The surface this antibody Fv covers is mostly helical, a patch of leucines and isoleucines mixed with polar and charged side chains. It belongs to the probable flagellum biosynthesis repressor protein FlbT of Rhodopseudomonas palustris. All structures and binding effects here come from computation, not measurement.

Target: MPLRVELKPFERIVIGQSVITNSDTRTTFLIDGDAPILREKDILTAETANTPVKRIYLCVQMMYLQNDIPAYQDLYLGFIKELIEAVPSFRETIEATSNHILSGNLYKALRELRPLIKREEELLSR

Starting design: VH: QVQLVQSGAEVKKPGASVKVSCKASGYDFNKALYHWVRQAPGQGLEWMGYIGPAVRMIKYNEKFKGKATMTSDTSASTAYMELSSLRSDDTAVYYCARSDSFISLELRYWGQGTTVTVSS VL: DIVMTQSPSTLSASVGDRVTITCKASQSISKYLAWYQQKPGKAPKLLISDATTLQSGVPSRFSGSGSGTEFTLTISSLQPDDFATYFCQQNGFGTSTFGQGTKLEIK

In silico complex, binder last:
């Protein structure tokens, strides 16, 4: 089934290896295919991935956008080890994320991590 | 009920190769890691590595890199391990086993083992 | 590289005895340790995961303890069925190492 996407004026989205920038009006379109898709608001960069959970997110983001889990597998394992040792209560969510990666469901892995980023931010603001 | 059934015993000459199979049933093949473990006669267990078949997530024990090759066939729910350039000290029982997570690799389910004998 | 060292290598005990097998890691492995039982001619069987979690169908006389670098498997009242070799396994974060094994002999 095609994915229906709605973009706000000037909103950016990554589709496959391309960045699409919407024009000055709201646009709706259908995407049929298997290319990775992430809205700009869901993308982290090396500069914005400045916490342990955000670095894990960026690692999974690279697996997804590049369709290349083996290239990032060891880095991911290292990051989750450090996180779980520092914050054991996050292990359950990292288990779920890792199971999505194992099954090839990388978009679901990223979505699993988004609430964890918020939990991490609450911990760090204390 | 999860079962892992391995291929039968093999007798090989030095320099040959052997491919051992491990057919899984009773669970979603793509939601697990399949490990290979060696046990030489009278010896302990040696972990060789794993494969996660959905995305070919592979990790080798460094000792077995270049010696062992792990593959899988999702349509057959089967993991494979191939040993190349066989030597007499490759004589062992080879087990397949399954774990459900790569955070902790406890081996919950085991195949019956495949004896590989390498003799001249 | 994490080395797992088991002691003793061989243990002789009588039915009803309390026995303890120790596993030491060369560096901290937190609680990422499992215990296995292997009878002659059979595949290993998982007894305990995460250092202390008893697996379904395993008799309650088996227990595990420890964290960090030192771990024990205890059989509170040894039964004839417990004659086997026991292995520990370090298993955290994408690697695995077995101890060399402990052969439990029943007198």
């Amino acid at each position: 089934m095609p994915l229906r996407v709605e973009l706000k004026p000037f909103e950016r989205i990554v589709i496959g290896q391309s960045v699409i920038t919407n024009s000055d009006t709201r646009t709706t379109f259908l995407i049929d295919g298997d290319a990775p898709i992430l809205r700009e608001k869901d993308i982290l960069t090396a500069e914005t991935a400045n916490t342990p959970v955000k670095r894990i997110y960026l690692c999974v983001q690279m697996m997804y956008l590049q369709n290349d889990i083996p290239a990032y597998q060891d880095l991911y394992l290292g990051f989750i080890k450090e996180l779980i040792e520092a914050v054991p209560s996050f292990r359950e969510t990292i288990e779920a994320t890792s199971n999505h990666i194992l099954s090839g469901n990388l978009y679901k892995a990223l979505r699993e991590l988004r609430p964890l980023i918020k939990r991490e931010e609450e911990l760090l603001s204390r | 009920q999860v079962q892992l059934v391995q291929s039968g015993a093999e007798v090989k000459k030095p320099g040959a190769s052997v491919k051992v199979s491990c057919k899984a049933s009773g669970y979603d093949f793509n939601k697990a890691l399949y490990h290979w473990v060696r046990q030489a006669p009278g010896q302990g267990l040696e972990w060789m590595g794993y494969i996660g078949p959905a995305v070919r997530m592979i990790k080798y024990n460094e000792k077995f890199k270049g010696k062992a090759t792990m593959t899988s066939d999702t349509s057959a729910s089967t993991a494979y391990m191939e040993l190349s350039s066989l030597r007499s000290d490759d004589t062992a029982v080879y087990y397949c086993a399954r774990s459900d997570s790569f955070i902790s690799l406890e081996l919950r389910y085991w195949g019956q083992g495949t004896t590989v004998t390498v003799s001249s | 590289d994490i080395v797992m060292t088991q002691s003793p290598s061989t243990l002789s005990a009588s039915v009803g005895d309390r026995v303890t097998i120790t596993c030491k890691a060369s560096q901290s492995i937190s609680k990422y340790l499992a215990w296995y039982q292997q009878k002659p001619g059979k595949a290993p069987k998982l007894l305990i995961s995460d250092a202390t979690t008893l697996q379904s169908g395993v008799p309650s006389r088996f227990s595990g303890s420890g964290s960090g670098t030192e771990f024990t498997l205890t059989i509170s009242s040894l039964q004839p069925d417990d004659f086997a070799t026991y292995f520990c396994q370090q298993n955290g974060f994408g690697t695995s190492t077995f101890g060399q094994g402990t052969k439990l002999e029943i007198k």

Binder residues carry H: (heavy chain) or L: (light chain), target residues have no prefix, and numbering is sequential along each chain. Each variant is made from the parent, the best design so far.

Problem: In CDR-H2, H:A54 rests on S103, while H:D100 in CDR-H3 grazes N99 and L102. Is the H:A54K/H:D100E variant better, worse or the same as the starting design?

Solution: Better, by prediction, and it becomes the parent. The lysine still meets S103 and the glutamate only brushes N99, while Q73 trades its hydrogen bond with H:Y50 for one with the H:I58 backbone. Longer side chains may suit this polar edge, but neither substitution can be credited alone.

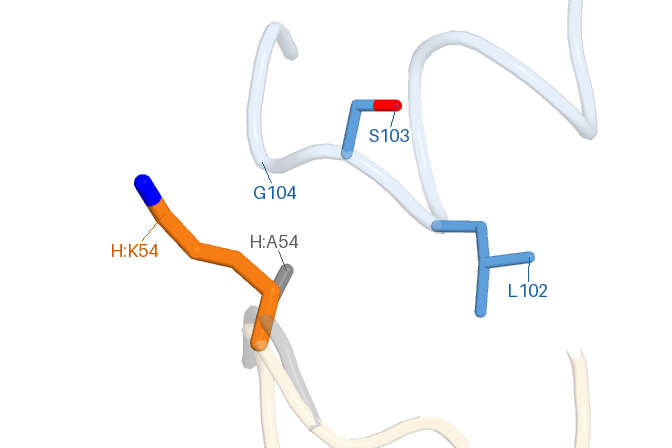
H:A54K beside L102, S103 and G104, with the old side chain gray, the new one orange and target residues blue. Throughout, dashed lines are the polar contacts of just the one model drawn; a bond that most other predictions lack is treated as absent in the text.

Problem: H:V55 in CDR-H2 lies against I69 and L102. Does H:V55S reduce binding?

Solution: No, predicted binding increases slightly, and the serine is carried forward. It keeps both contacts, and H:Y50 regains its bond to Q73. A small polar residue may sit more comfortably here than branched valine.

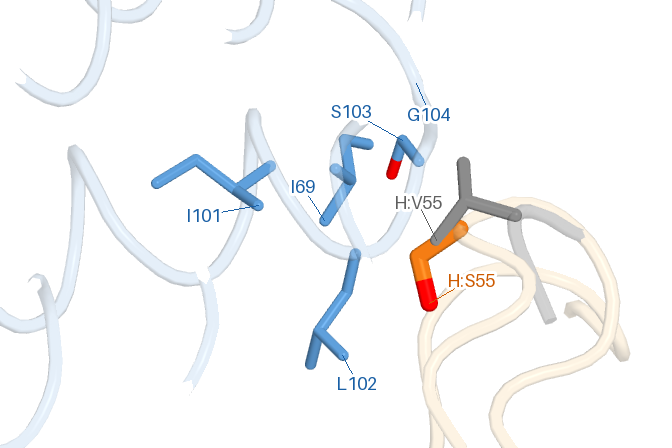
H:V55S with I69, I101, L102, S103 and G104.

Problem: H:A32 in CDR-H1 just reaches L102. Does H:A32F leave binding better or worse than the parent's?

Solution: Neither; modelled binding looks about equal, so the parent stays. The ring finds no lasting contact with the target, which probably explains why its extra hydrophobic surface earns nothing.

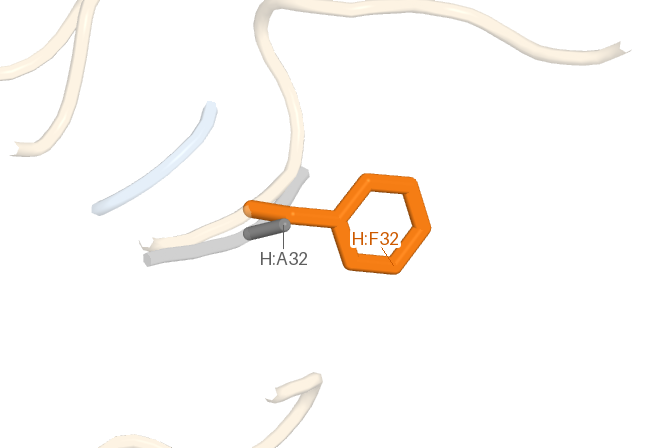
H:A32F, with no target residue near enough to draw.

Problem: L:Y32 in CDR-L1 skims I84 and R91, and L:D50 in CDR-L2 forms a salt bridge with R91. What happens to binding with L:Y32Q/L:D50R?

Solution: Computed binding stays put, as does the parent. The glutamine only grazes R91. The arginine bridges to E95 but also lies against positively charged R91, so attraction and repulsion may cancel.

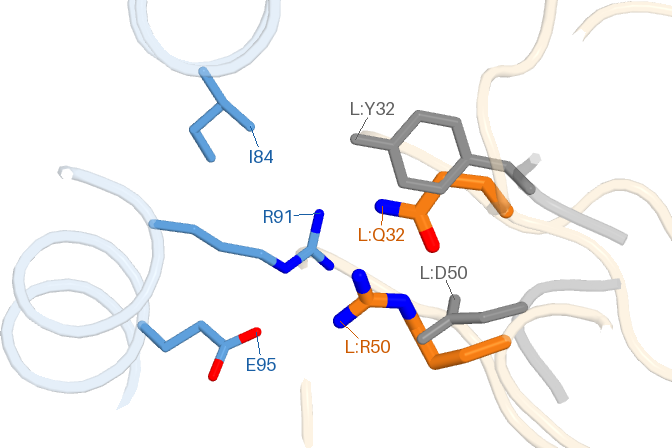
L:Y32Q/L:D50R with I84, R91 and E95.

Problem: H:I103 in CDR-H3 nestles among I80, I84, I94 and E95, while L:G94 in CDR-L3 brushes L77. Does H:I103V/L:G94I improve recognition of the target?

Solution: No, predicted recognition worsens, and both are dropped. The valine loses I80 and picks up R91, the new isoleucine only skims L77 and K81, and hydrogen bonds to Q73 and E95 disappear elsewhere. Poorer filling of the hydrophobic patch or added bulk at the former glycine could be responsible.

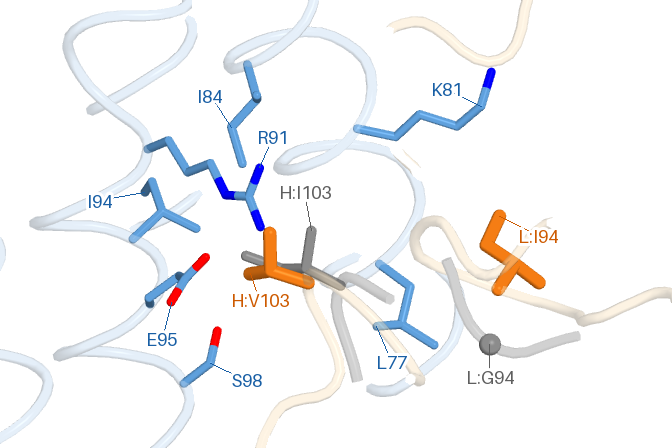
H:I103V/L:G94I with L77, K81, I84, R91, I94 and E95.

Problem: H:K31 in CDR-H1 lightly touches L102 and S103, as H:S104 in CDR-H3 does R91. Is H:K31F/H:S104Q better, worse or the same as the parent?

Solution: Far worse in the model, so the parent stands. The antibody docks differently, with the phenylalanine among L58, C59, M62, Y72, L75 and F79 and the glutamine hydrogen-bonded to R12. An exposed ring may favor another hydrophobic patch, or the glutamine may crowd the original site; this pair cannot tell us which.

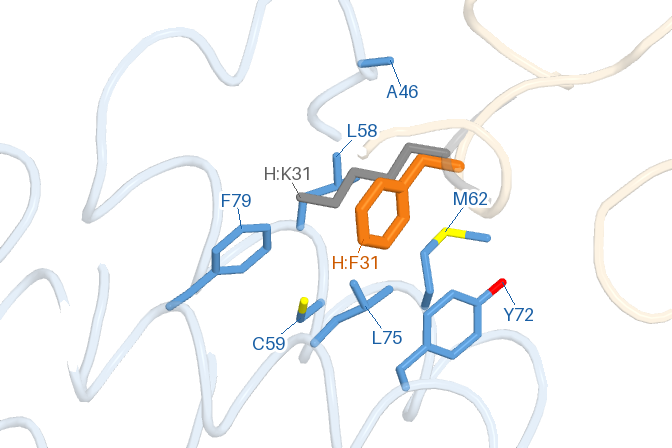
H:K31F with L58, C59, M62, Y72, L75 and F79, the old binder overlaid on the new pose.

Problem: H:S101 in CDR-H3 hydrogen-bonds to E95. Does H:S101R reduce binding?

Solution: No, binding is expected to hold, and the parent is unchanged. The arginine lands near the like charge of R91, which loses its salt bridge with L:D50. Gains elsewhere, including a bridge from H:K59 to D74, may compensate.

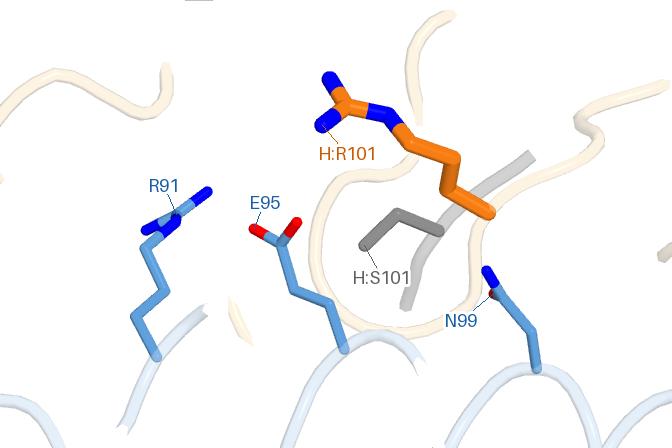
H:S101R with R91, E95 and N99.

Problem: H:L33 in CDR-H1 presses on L102, and H:K54 on S103. Does H:L33W/H:K54A leave binding better or worse?

Solution: Far worse, by prediction, and neither is kept. In an altered pose, the tryptophan meets M62 and the alanine has no stable partner. Tryptophan may be too bulky to lie against L102, although its effect is not separated from losing the lysine.

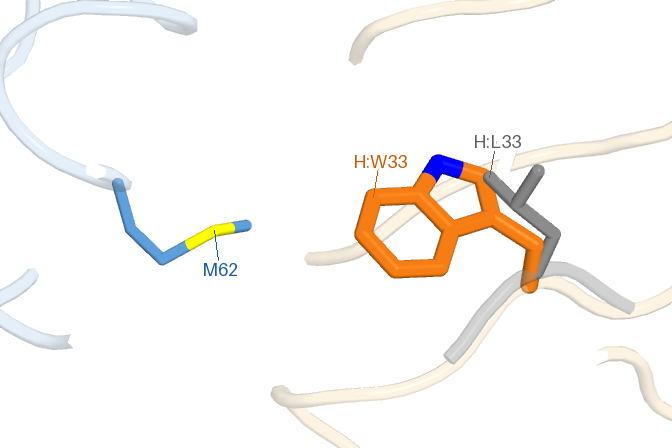
H:L33W with M62, the old binder overlaid on the new pose.

Problem: H:M57 in CDR-H2 stretches across I69 and Q73. If we introduce H:M57T, what happens to binding?

Solution: Modelled binding stays about level, and the parent keeps methionine. The shorter threonine retains Q73 but gives up I69, suggesting that methionine's full reach is unnecessary.

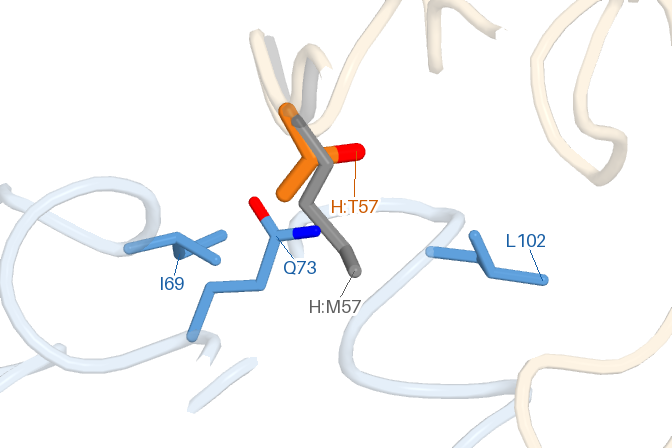
H:M57T with I69, Q73 and L102.

Problem: H:S55 sits against I69 and L102. Does H:S55M confer improved recognition?

Solution: No; predicted recognition is essentially unaffected, and serine remains. Methionine keeps I69 and exchanges L102 for G104. Small size therefore seems unnecessary here, and valine's slight disadvantage may lie in its branching.

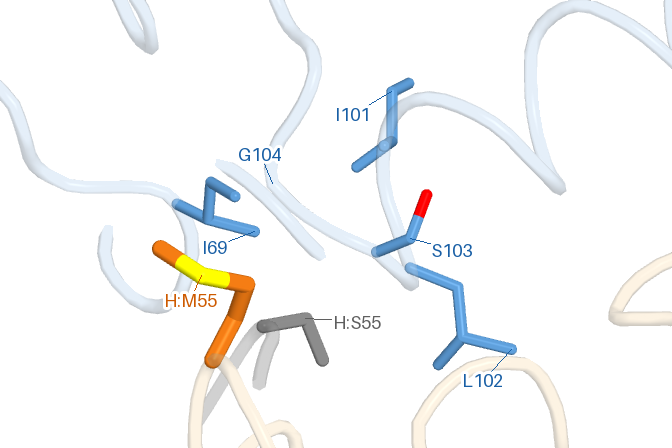
H:S55M with I69, I101, L102, S103 and G104.

Problem: H:N30 in CDR-H1 makes glancing contact with L102 and S103. Is H:N30V better, worse or the same as the parent?

Solution: About the same, as computed, so it is not adopted. Valine grazes the same residues, and the position is probably too peripheral for polarity to matter much.

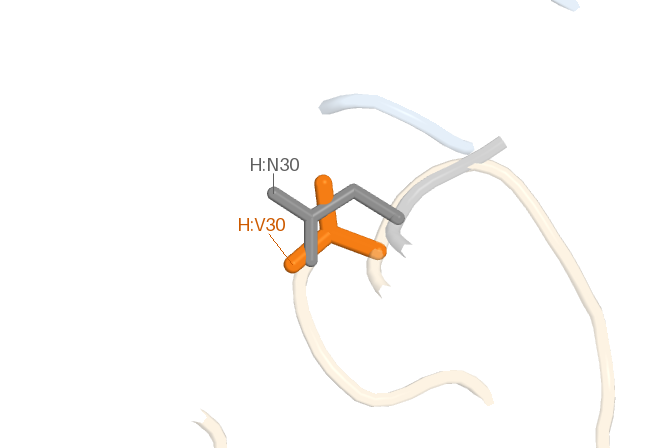
H:N30V, with no target residue close enough to show.

Problem: The ring of H:F102 in CDR-H3 lies among Y76, L77, S98 and L102. Does H:F102S reduce binding?

Solution: No, predicted binding holds, though the parent keeps its ring. Serine only brushes L77, S98 and L102. Elsewhere, H:R56 gains a hydrogen bond to N67 while H:S101 loses its bond to E95. The contacts do not explain why so much lost packing costs so little.

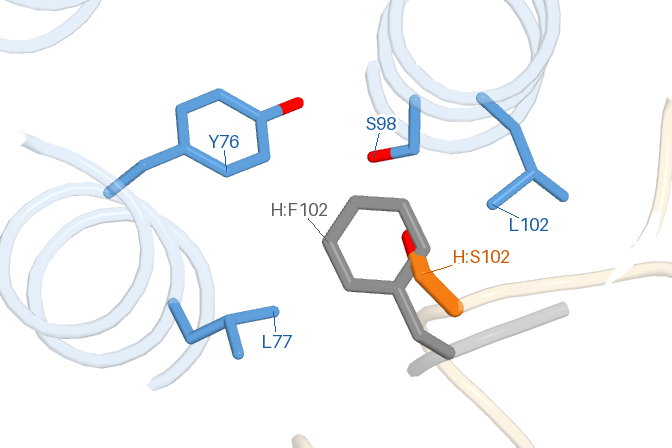
H:F102S with Y76, L77, S98 and L102.

Problem: Return to H:M57, resting on I69 and Q73. Does H:M57D leave binding better or worse?

Solution: Predicted binding is far worse, and the variant is set aside. The antibody cannot be placed reliably, so there are no new contacts to interpret. Since threonine is tolerated, the likely trouble is the cost of burying a negative charge near hydrophobic I69.

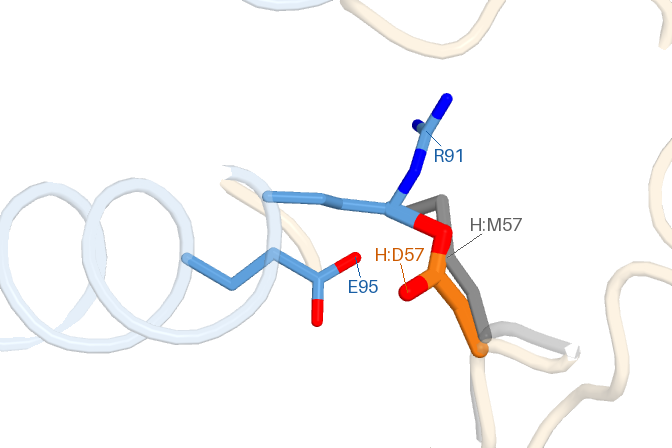
H:M57D with R91 and E95, the old binder overlaid on the new pose.

Problem: L:Y32 is in faint contact with I84 and R91. What happens to binding with L:Y32D?

Solution: It is expected to stay put, and the parent is retained. The aspartate forms a salt bridge with R91 while L:D50 loses its own, so one acid probably just stands in for another.

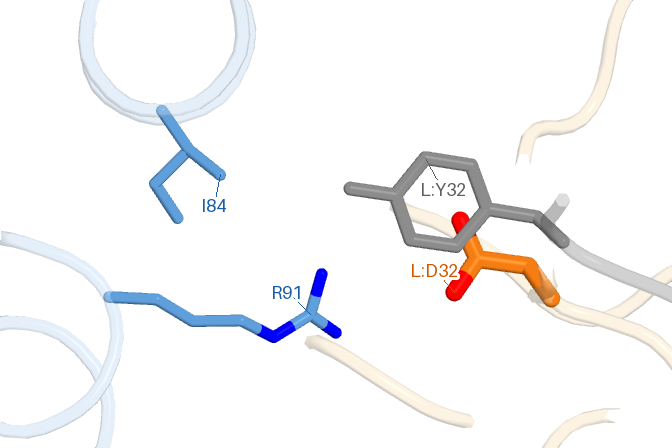
L:Y32D with I84 and R91.

Problem: H:A32 sits at the fringe of L102. Does H:A32R confer improved recognition?

Solution: Yes, modelled recognition improves slightly, making this the parent. Like phenylalanine before it, the arginine holds no consistent target contact. H:I103 shifts from I80 to R91, but it does so with H:A32F too, so the contacts leave the gain unexplained.

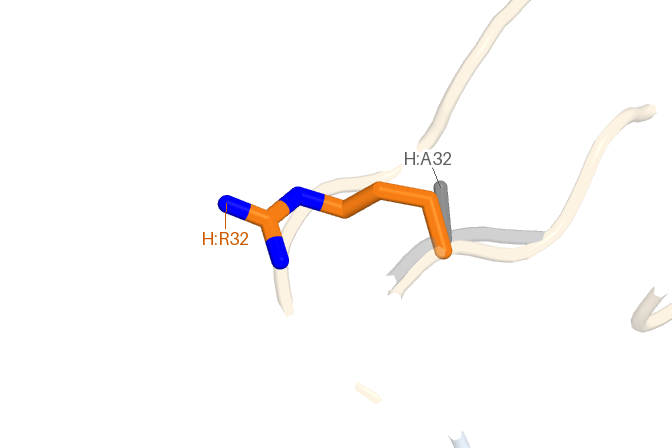
H:A32R, with no target residue within drawing range.

The best design overall is H:A32R/H:A54K/H:V55S/H:D100E, predicted to bind far better than the start, with a confidently modelled interface.

Final design: VH: QVQLVQSGAEVKKPGASVKVSCKASGYDFNKRLYHWVRQAPGQGLEWMGYIGPKSRMIKYNEKFKGKATMTSDTSASTAYMELSSLRSDDTAVYYCARSESFISLELRYWGQGTTVTVSS VL: DIVMTQSPSTLSASVGDRVTITCKASQSISKYLAWYQQKPGKAPKLLISDATTLQSGVPSRFSGSGSGTEFTLTISSLQPDDFATYFCQQNGFGTSTFGQGTKLEIK

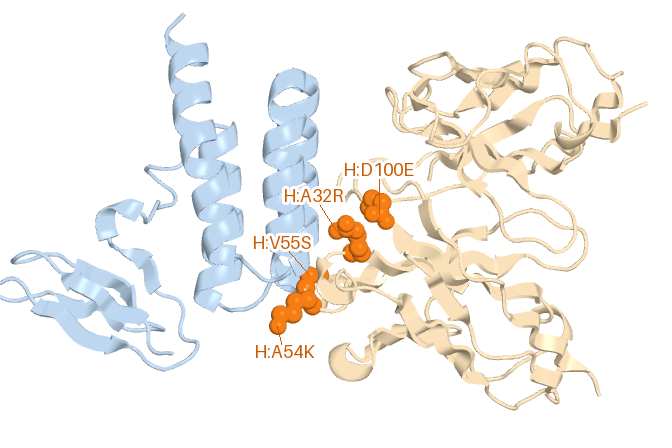
The whole final complex, with the target pale blue, the binder pale orange and side chains that differ from the start as orange spheres.

What, then, does FlbT want from a binder? The predictions favor hydrophobic side chains over its helices: H:L33 on L102, H:I103 against I84 and I94, and L:F93 across I80, K81 and I84. H:F102 covers Y76 and L77, although serine does about as well. Polar partners surround these, with H:Y50 bonding to Q73, H:R56 to the N67 backbone, H:S101 to E95, and H:S104 and L:D50 to R91. Rearranging charges around R91 brings no predicted gain.

In CDR-H2, the predictions favor H:K54 at S103 (in company with H:E100), an unbranched residue such as H:S55, whose backbone bonds to that of L102, and an uncharged one such as H:M57 or H:T57. They also lean slightly toward H:R32 in CDR-H1. They disfavor H:M57D, the pairing H:I103V/L:G94I, and the pose-changing pairs H:K31F/H:S104Q and H:L33W/H:K54A, each of which puts a large aromatic into CDR-H1.